Client: Which surface of the target does this nanobody cover? The target is a type II toxin-antitoxin system RelE/ParE family toxin from Bacteroidota.

Target sequence: MAYRLQFFDEVIVDIQEAKNWYKEQKDGLEIKFSLAVEIALERITKFPTAYSIRYKNIRLIYTKTFPYVIHYYVDELHQLVVITAIVHRKRHPDTARKRV

Starting nanobody: EVQLVESGGGLVQPGGSLTLSCAASGFTFIFYSMAWYRQAPGKKRELVAGILRSGLALYADSVKGRFTISRDNAKNSVYLQMNSLRAEDTAVYYCAAAQYLLGLLLGEYSYWGQGTLVTVSS

The two are predicted to dock like this:
């Protein structure tokens, strides 16, 4: 049974920035980015502990095709995958690490 | 003609429960992700809960553990079960449809409903 999702408020800003960037590069590219994120989220909600912990209780999954990293932790008691950041893989690591 | 029609709003005491419904027509429901947004007076419209076409649910932190979103593809309907209601849950609740996740999260929807009022008051 798949876990549910919850998002940090900062992720809304992360998503807005990425969407605006890809739309400016080419109409429709932001939709492809959205699908790549969705696929990654579906995988970690079905297999929440498939990827190892990287710092504190945070795990990482990379989007396919697009160079983004999704940071998340697993709340097993409530069966939640909590998304803490969706950021470009070249972004300074402290951007996401400071949120937890 | 596309329609999203919310129902089930009303007056309820703190700690009470309500079930909101949204009936969809005029588009192919199974290809859309659905969401509930709410707007209190003087505040921005905010995401409450979303459900992807796959059935994957997501929630705002403020409603964690109290609200449950579900969909019935046979009835072209989406539901919001609201438990343990608080005064701060008072708002107009809107049903919305989006084809992709980022639209759902950013409030960029193909279709919106007219809203149903929920009042939580003694």
């Amino acid at each position: 049974m798949a876990y549910r999702l919850q998002f940090f408020d900062e992720v809304i800003v992360d998503i807005q920035e990425a969407k605006n960037w890809y739309k400016e590069q080419k109409d429709g590219l932001e939709i492809k980015f959205s699908l790549a994120v969705e696929i990654a989220l579906e995988r970690i909600t079905k297999f929440p502990t498939a990827y190892s912990i990287r710092y504190k209780n945070i795990r990482l999954i990379y989007t396919k095709t697009f160079p983004y990293v999704i940071h998340y932790y697993v709340d097993e008691l409530h069966q939640l995958v909590v998304i803490t950041a969706i950021v470009h893989r070249k972004r300074h690591p402290d951007t996401a690490r400071k949120r937890v | 003609e596309v329609q999203l029609v919310e129902s089930g709003g009303g007056l309820v005491q703190p700690g009470g429960s309500l079930t909101l419904s949204c009936a969809a027509s005029g588009f192919t429901f199974i290809f859309y992700s659905m969401a509930w947004y709410r707007q209190a007076p003087g505040k921005k419209r905010e995401l409450v809960a979303g459900i992807l076409r796959s059935g994957l649910a997501l929630y705002a932190d403020s409603v964690k553990g109290r609200f449950t979103i579900s969909r019935d593809n046979a009835k072209n309907s989406v539901y919001l079960q609201m438990n343990s209601l608080r005064a701060e849950d008072t708002a107009v609740y809107y049903c919305a449809a989006a084809q992709y996740l980022l639209g759902l999260l950013l409030g960029e929807y193909s279709y919106w409903g007219q809203g149903t009022l929920v009042t939580v008051s003694s």

Consultant: It covers a helical face and the neighboring strand, mainly through CDR3 and CDR2. Numbering is sequential along each chain, with no antibody scheme. Every structure and binding outcome here is computed, not measured.

Client: The first mutant has L to S at position 56 and E to Q at position 108. The leucine rests against target L5, E42 and T45, and the glutamate forms a salt bridge with target K19. What happens?

Consultant: It is predicted to bind far more weakly, with no reliable pose. Lost packing, lost charge or both may be responsible. The start remains the working design.

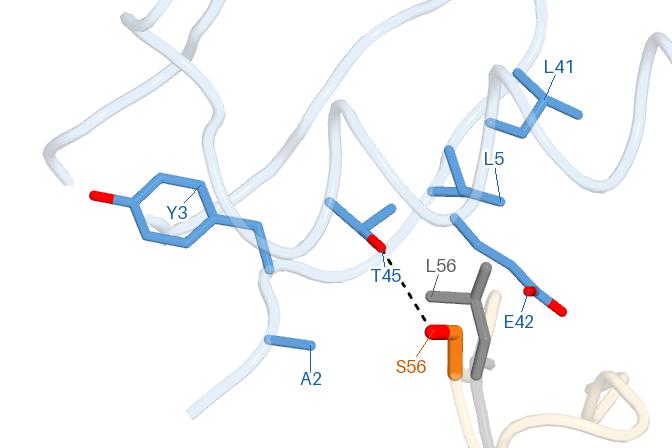
L to S at position 56 near target L5, E42 and T45, with the old side chain gray, the new one orange and target residues blue. The close-ups each come from a single predicted structure, whose polar contacts are dashed; the text counts only contacts that most of the models share.

Client: What about E to D at position 108, keeping the charge opposite target K19?

Consultant: That is predicted to be very harmful, and the new contacts are uncertain. Aspartate is one carbon shorter, so it may not reach the lysine.

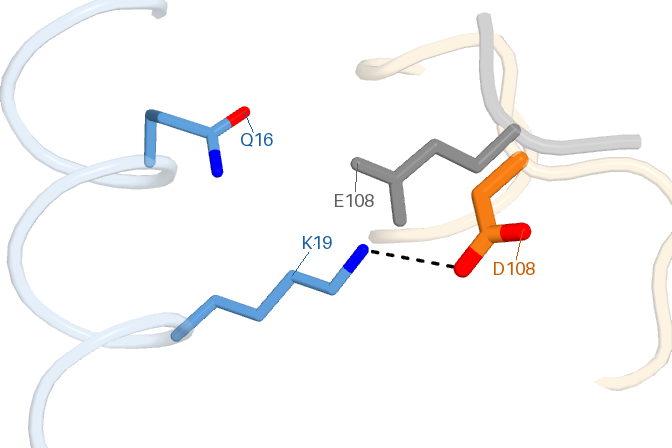
E to D at position 108, beside target Q16 and K19.

Client: Binder L101 touches target V37 and E38, and its backbone hydrogen-bonds to S34. How does L to K at position 101 fare?

Consultant: Much weaker binding is predicted, without a dependable placement. Lysine could in principle pair with target E38, but it probably replaces leucine's nonpolar packing poorly.

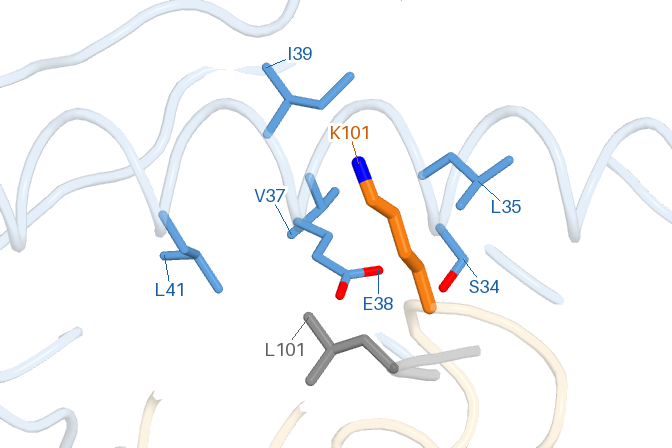
L to K at position 101, overlaid on the working design's pose near target S34, V37 and E38.

Client: And S to N at position 54, where serine hydrogen-bonds to target E42?

Consultant: The mutant is predicted to bind far more weakly, and its pose is unresolved. Asparagine also donates hydrogen bonds, but its larger amide may not fit the hydroxyl's geometry.

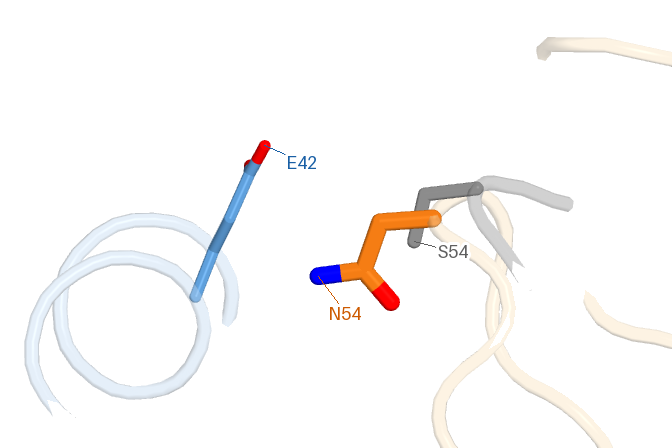
S to N at position 54, beside target E42.

Client: Binder L102 lies against target I15, K19, F33 and S34, with a backbone hydrogen bond to S34. What does L to N at position 102 do?

Consultant: It is predicted to be very harmful. No trustworthy complex emerges, plausibly because a polar amide gives up water to enter a largely nonpolar site and gains little back.

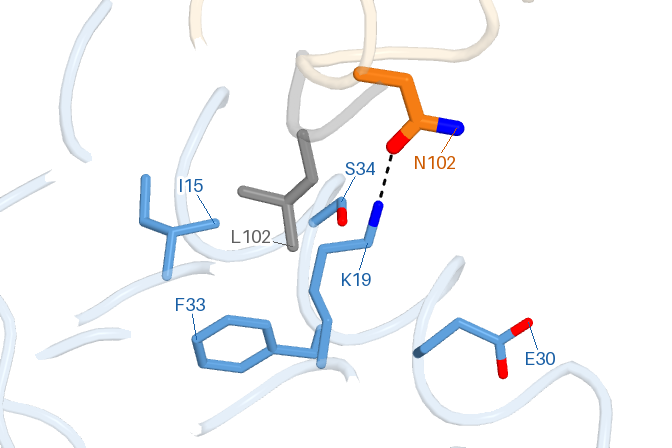
L to N at position 102, among target I15, K19, F33 and S34.

Client: Next are A to V at position 57 and Y to L at position 100. The alanine's backbone pairs with that of target L5, while the tyrosine covers target I31 and S34.

Consultant: Together they are predicted to weaken binding greatly, leaving the placement uncertain. Branched valine might crowd the backbone pairing, or leucine might cover less of the helix; the effects cannot be separated.

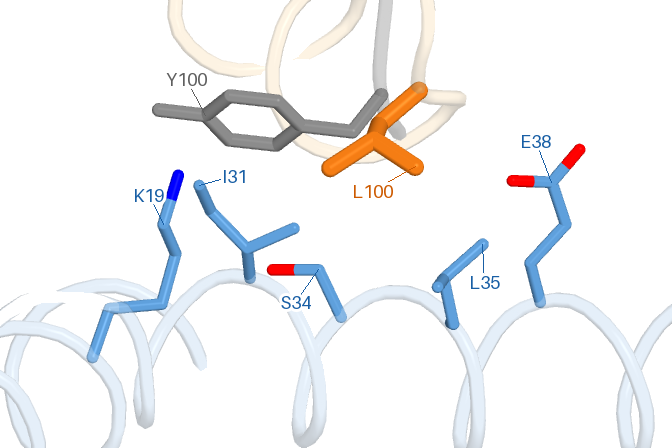
Y to L at position 100, near target I31 and S34.

Client: What if that tyrosine over target I31 and S34 changes alone, Y to R at position 100?

Consultant: The nanobody is predicted to bind much more weakly, with no clear pose. A flexible, charged chain is probably a poor substitute for a ring against isoleucine.

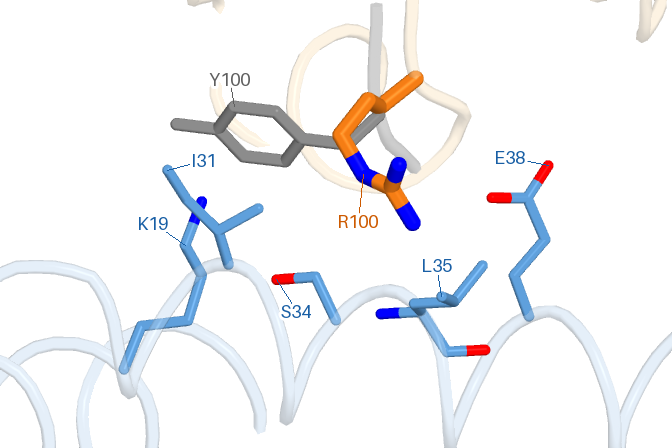
Y to R at position 100, near target I31, S34 and E38.

Client: Consider A to P at position 57 with Y to L at position 59. Both old residues hydrogen-bond to target L5, backbone to backbone, and the tyrosine also leans on target R4.

Consultant: This mutant is predicted to bind more tightly and becomes the working design. Both backbone bonds persist, and both new residues touch target R4. Closer packing along the strand may explain it, though neither substitution can take the credit alone.

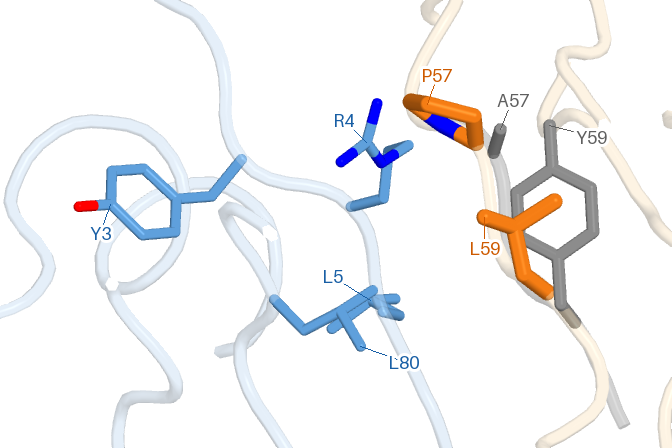
A to P at position 57 and Y to L at position 59, along target R4 and L5.

Client: Now R to Y at position 53 with L to Y at position 106? The arginine only grazes target L35 and E38; the leucine contacts target I15 and Q16.

Consultant: The pair is predicted to be very harmful, and the contacts cannot be assigned. Either ring could be too bulky for its site.

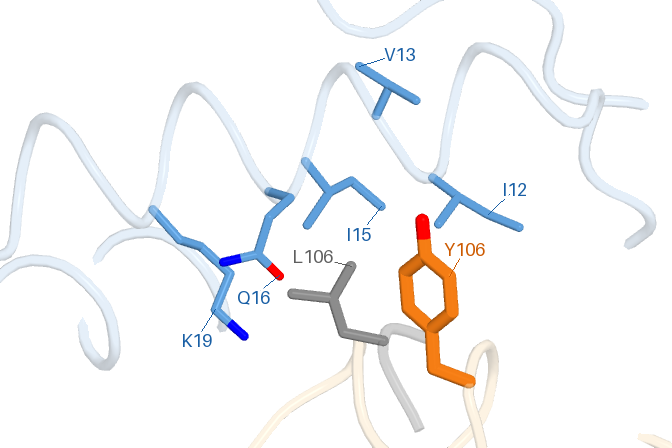
L to Y at position 106, near target I12, I15 and Q16.

Client: How about only L to Q at position 106, against the same target I15 and Q16?

Consultant: Predicted binding is far weaker, with no settled pose. Glutamine is of similar size, which suggests that polarity is the trouble beside target I15.

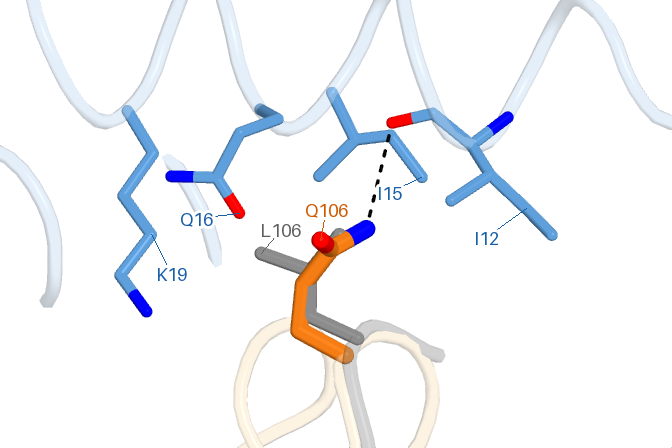
L to Q at position 106, beside target I15 and Q16.

Client: Binder L58 sits on target L5 and F7, while binder L59 meets target R4 and the L5 backbone. What follows from L to N at position 58 with L to I at position 59?

Consultant: The mutant is predicted to bind much more weakly and cannot be placed reliably. Asparagine may suit the hydrophobic patch poorly, although isoleucine's branching near the backbone could also contribute.

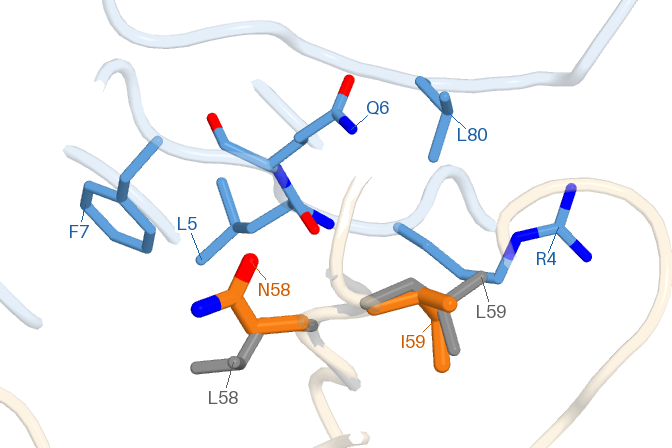
L to N at position 58 and L to I at position 59, overlaid on the working design's pose near target R4, L5 and F7.

Client: And L to F at position 58, on that patch of target L5 and F7?

Consultant: It is predicted to be helpful, so it joins the working design. Phenylalanine touches the same two residues, and its larger aromatic surface probably fills the patch more completely.

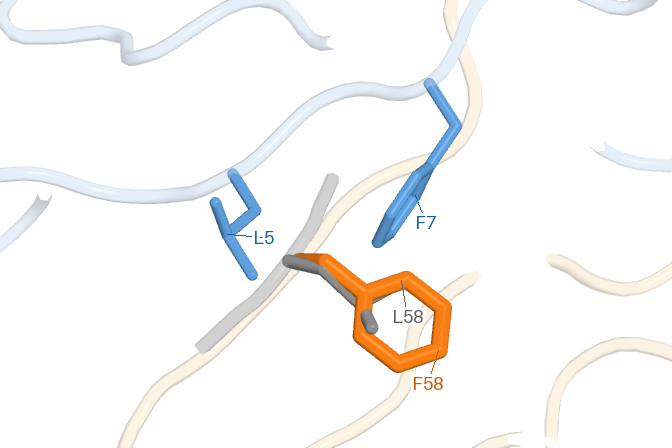
L to F at position 58, against target L5 and F7.

Client: Binder L56 now nestles among target L5, L41, E42 and T45. What about L to Y at position 56?

Consultant: Far weaker binding is expected, and no credible pose results. This spot likely accommodates a medium nonpolar side chain more easily than a long ring ending in a hydroxyl.

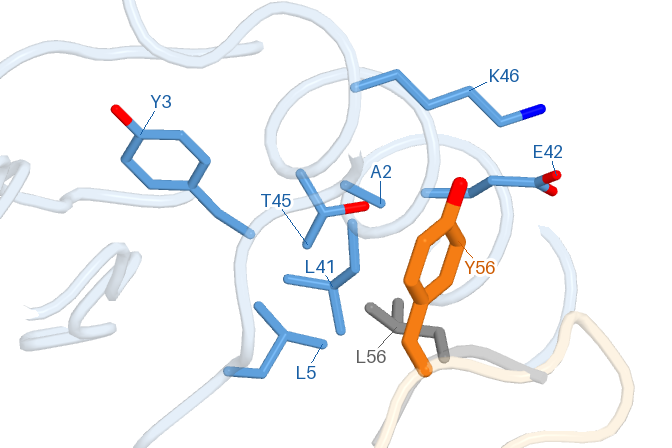
L to Y at position 56, among target L5, L41, E42 and T45.

Client: Take R to S at position 53 with L to Y at position 59. The arginine now forms a salt bridge with target E38, and the leucine still meets target R4 and L5.

Consultant: That combination is predicted to be very harmful, with the interface left undefined. Serine cannot make the salt bridge, and the returning tyrosine may fit the strand less well. Either could account for the loss.

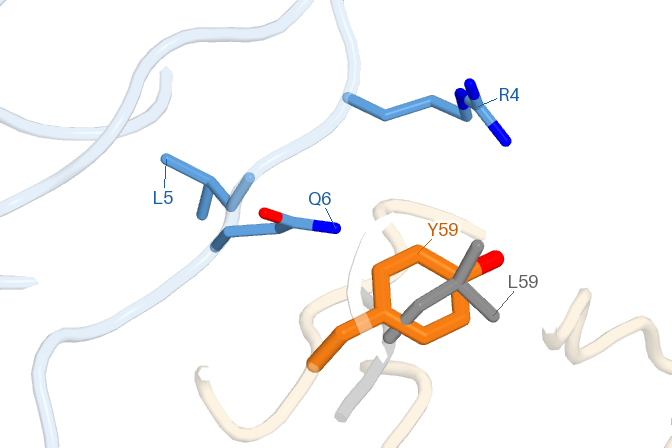
L to Y at position 59, along target R4, L5 and Q6.

Client: What of P to W at position 57 with L to S at position 101? The proline touches target R4 and pairs with the L5 backbone. The leucine rests on target E38, its backbone bonding to S34 and E38.

Consultant: This mutant is predicted to bind far more weakly, and its position is unclear. Tryptophan may crowd the strand, while serine may leave the helix poorly covered.

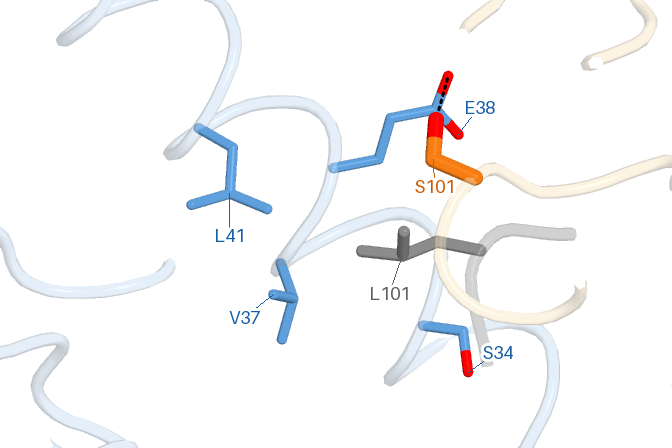
L to S at position 101, near target S34, V37 and E38.

Client: What does L to G at position 106 do, where leucine contacts target I15 and Q16?

Consultant: It is predicted to be very harmful, again without a reliable pose. Glycine removes the side chain and may loosen the loop. As with glutamine, lost nonpolar packing is a likely cause.

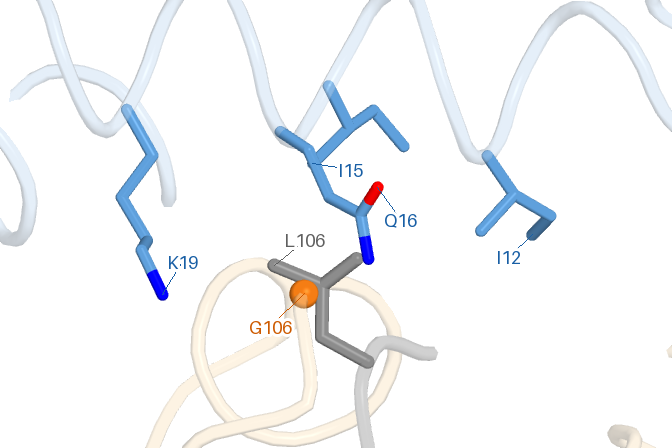
L to G at position 106, beside target I15 and Q16.

Client: And P to A at position 57, where proline meets target R4 and the L5 backbone?

Consultant: The mutant is predicted to bind more tightly and becomes the working design. Alanine keeps both contacts, and binder L52 regains its packing against target E38. A less constrained backbone may let CDR2 settle better. This suggests that the earlier paired gain comes from position 59, though position 58 differs between the two comparisons.

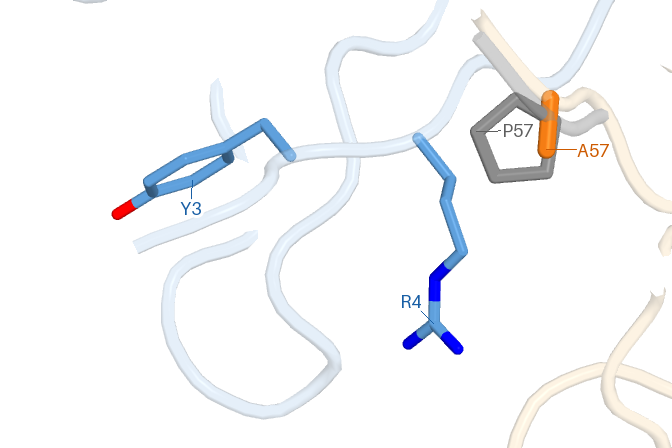
P to A at position 57, beside target Y3 and R4.

Client: How does Y to G at position 100 fare, with the tyrosine lying on target I31 and S34?

Consultant: Much weaker binding is predicted. Glycine only brushes target E38. Elsewhere, binder A57 loses contact with target R4, binder L101 its hydrogen bond to target S34, and binder L102 its contact with target F33. The ring therefore seems to help seat its neighbors too.

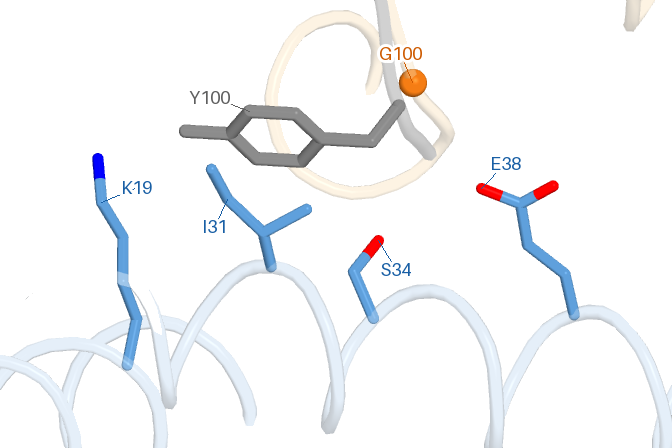
Y to G at position 100, near target I31, S34 and E38.

Client: Which design comes out best overall?

Consultant: The one with L to F at position 58 and Y to L at position 59, with alanine back at position 57. It is predicted to bind far more tightly than the start, in a confidently modelled pose.

Its sequence: EVQLVESGGGLVQPGGSLTLSCAASGFTFIFYSMAWYRQAPGKKRELVAGILRSGLAFLADSVKGRFTISRDNAKNSVYLQMNSLRAEDTAVYYCAAAQYLLGLLLGEYSYWGQGTLVTVSS

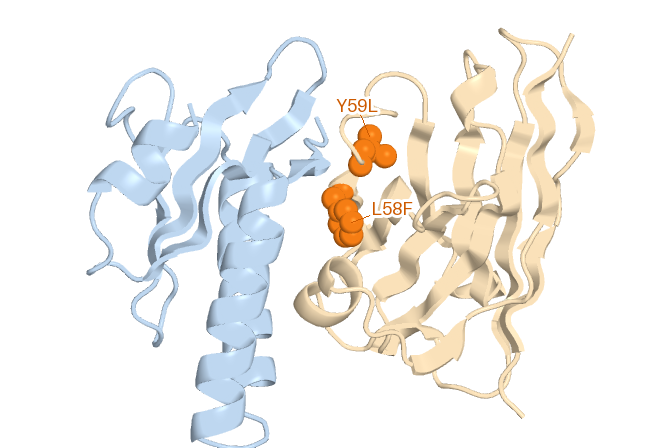
The whole complex, with the target pale blue, the binder pale orange and the changed side chains, F58 and L59, as orange spheres.

Client: So what does this target want from a binder?

Consultant: Along the strand, the predictions favor backbone pairing with target L5 through a small alanine at binder position 57 and a leucine at 59. Between them, an aromatic F58 covers target L5 and F7, beside a medium hydrophobic L56. On the helices, they favor the ring of binder Y100 over target I31 and leucines at 101, 102 and 106; binder L105 also packs there but is untested.

Around this core, the favored polar contacts join binder S54 to target E42 and binder E108 to target K19, where side-chain length appears to matter. Binder R53 pairs with target E38, though no mutant isolates its contribution. The predictions argue against polar or charged replacements for the packing leucines, glycine at 100 or 106, arginine at 100 and tyrosine at 56.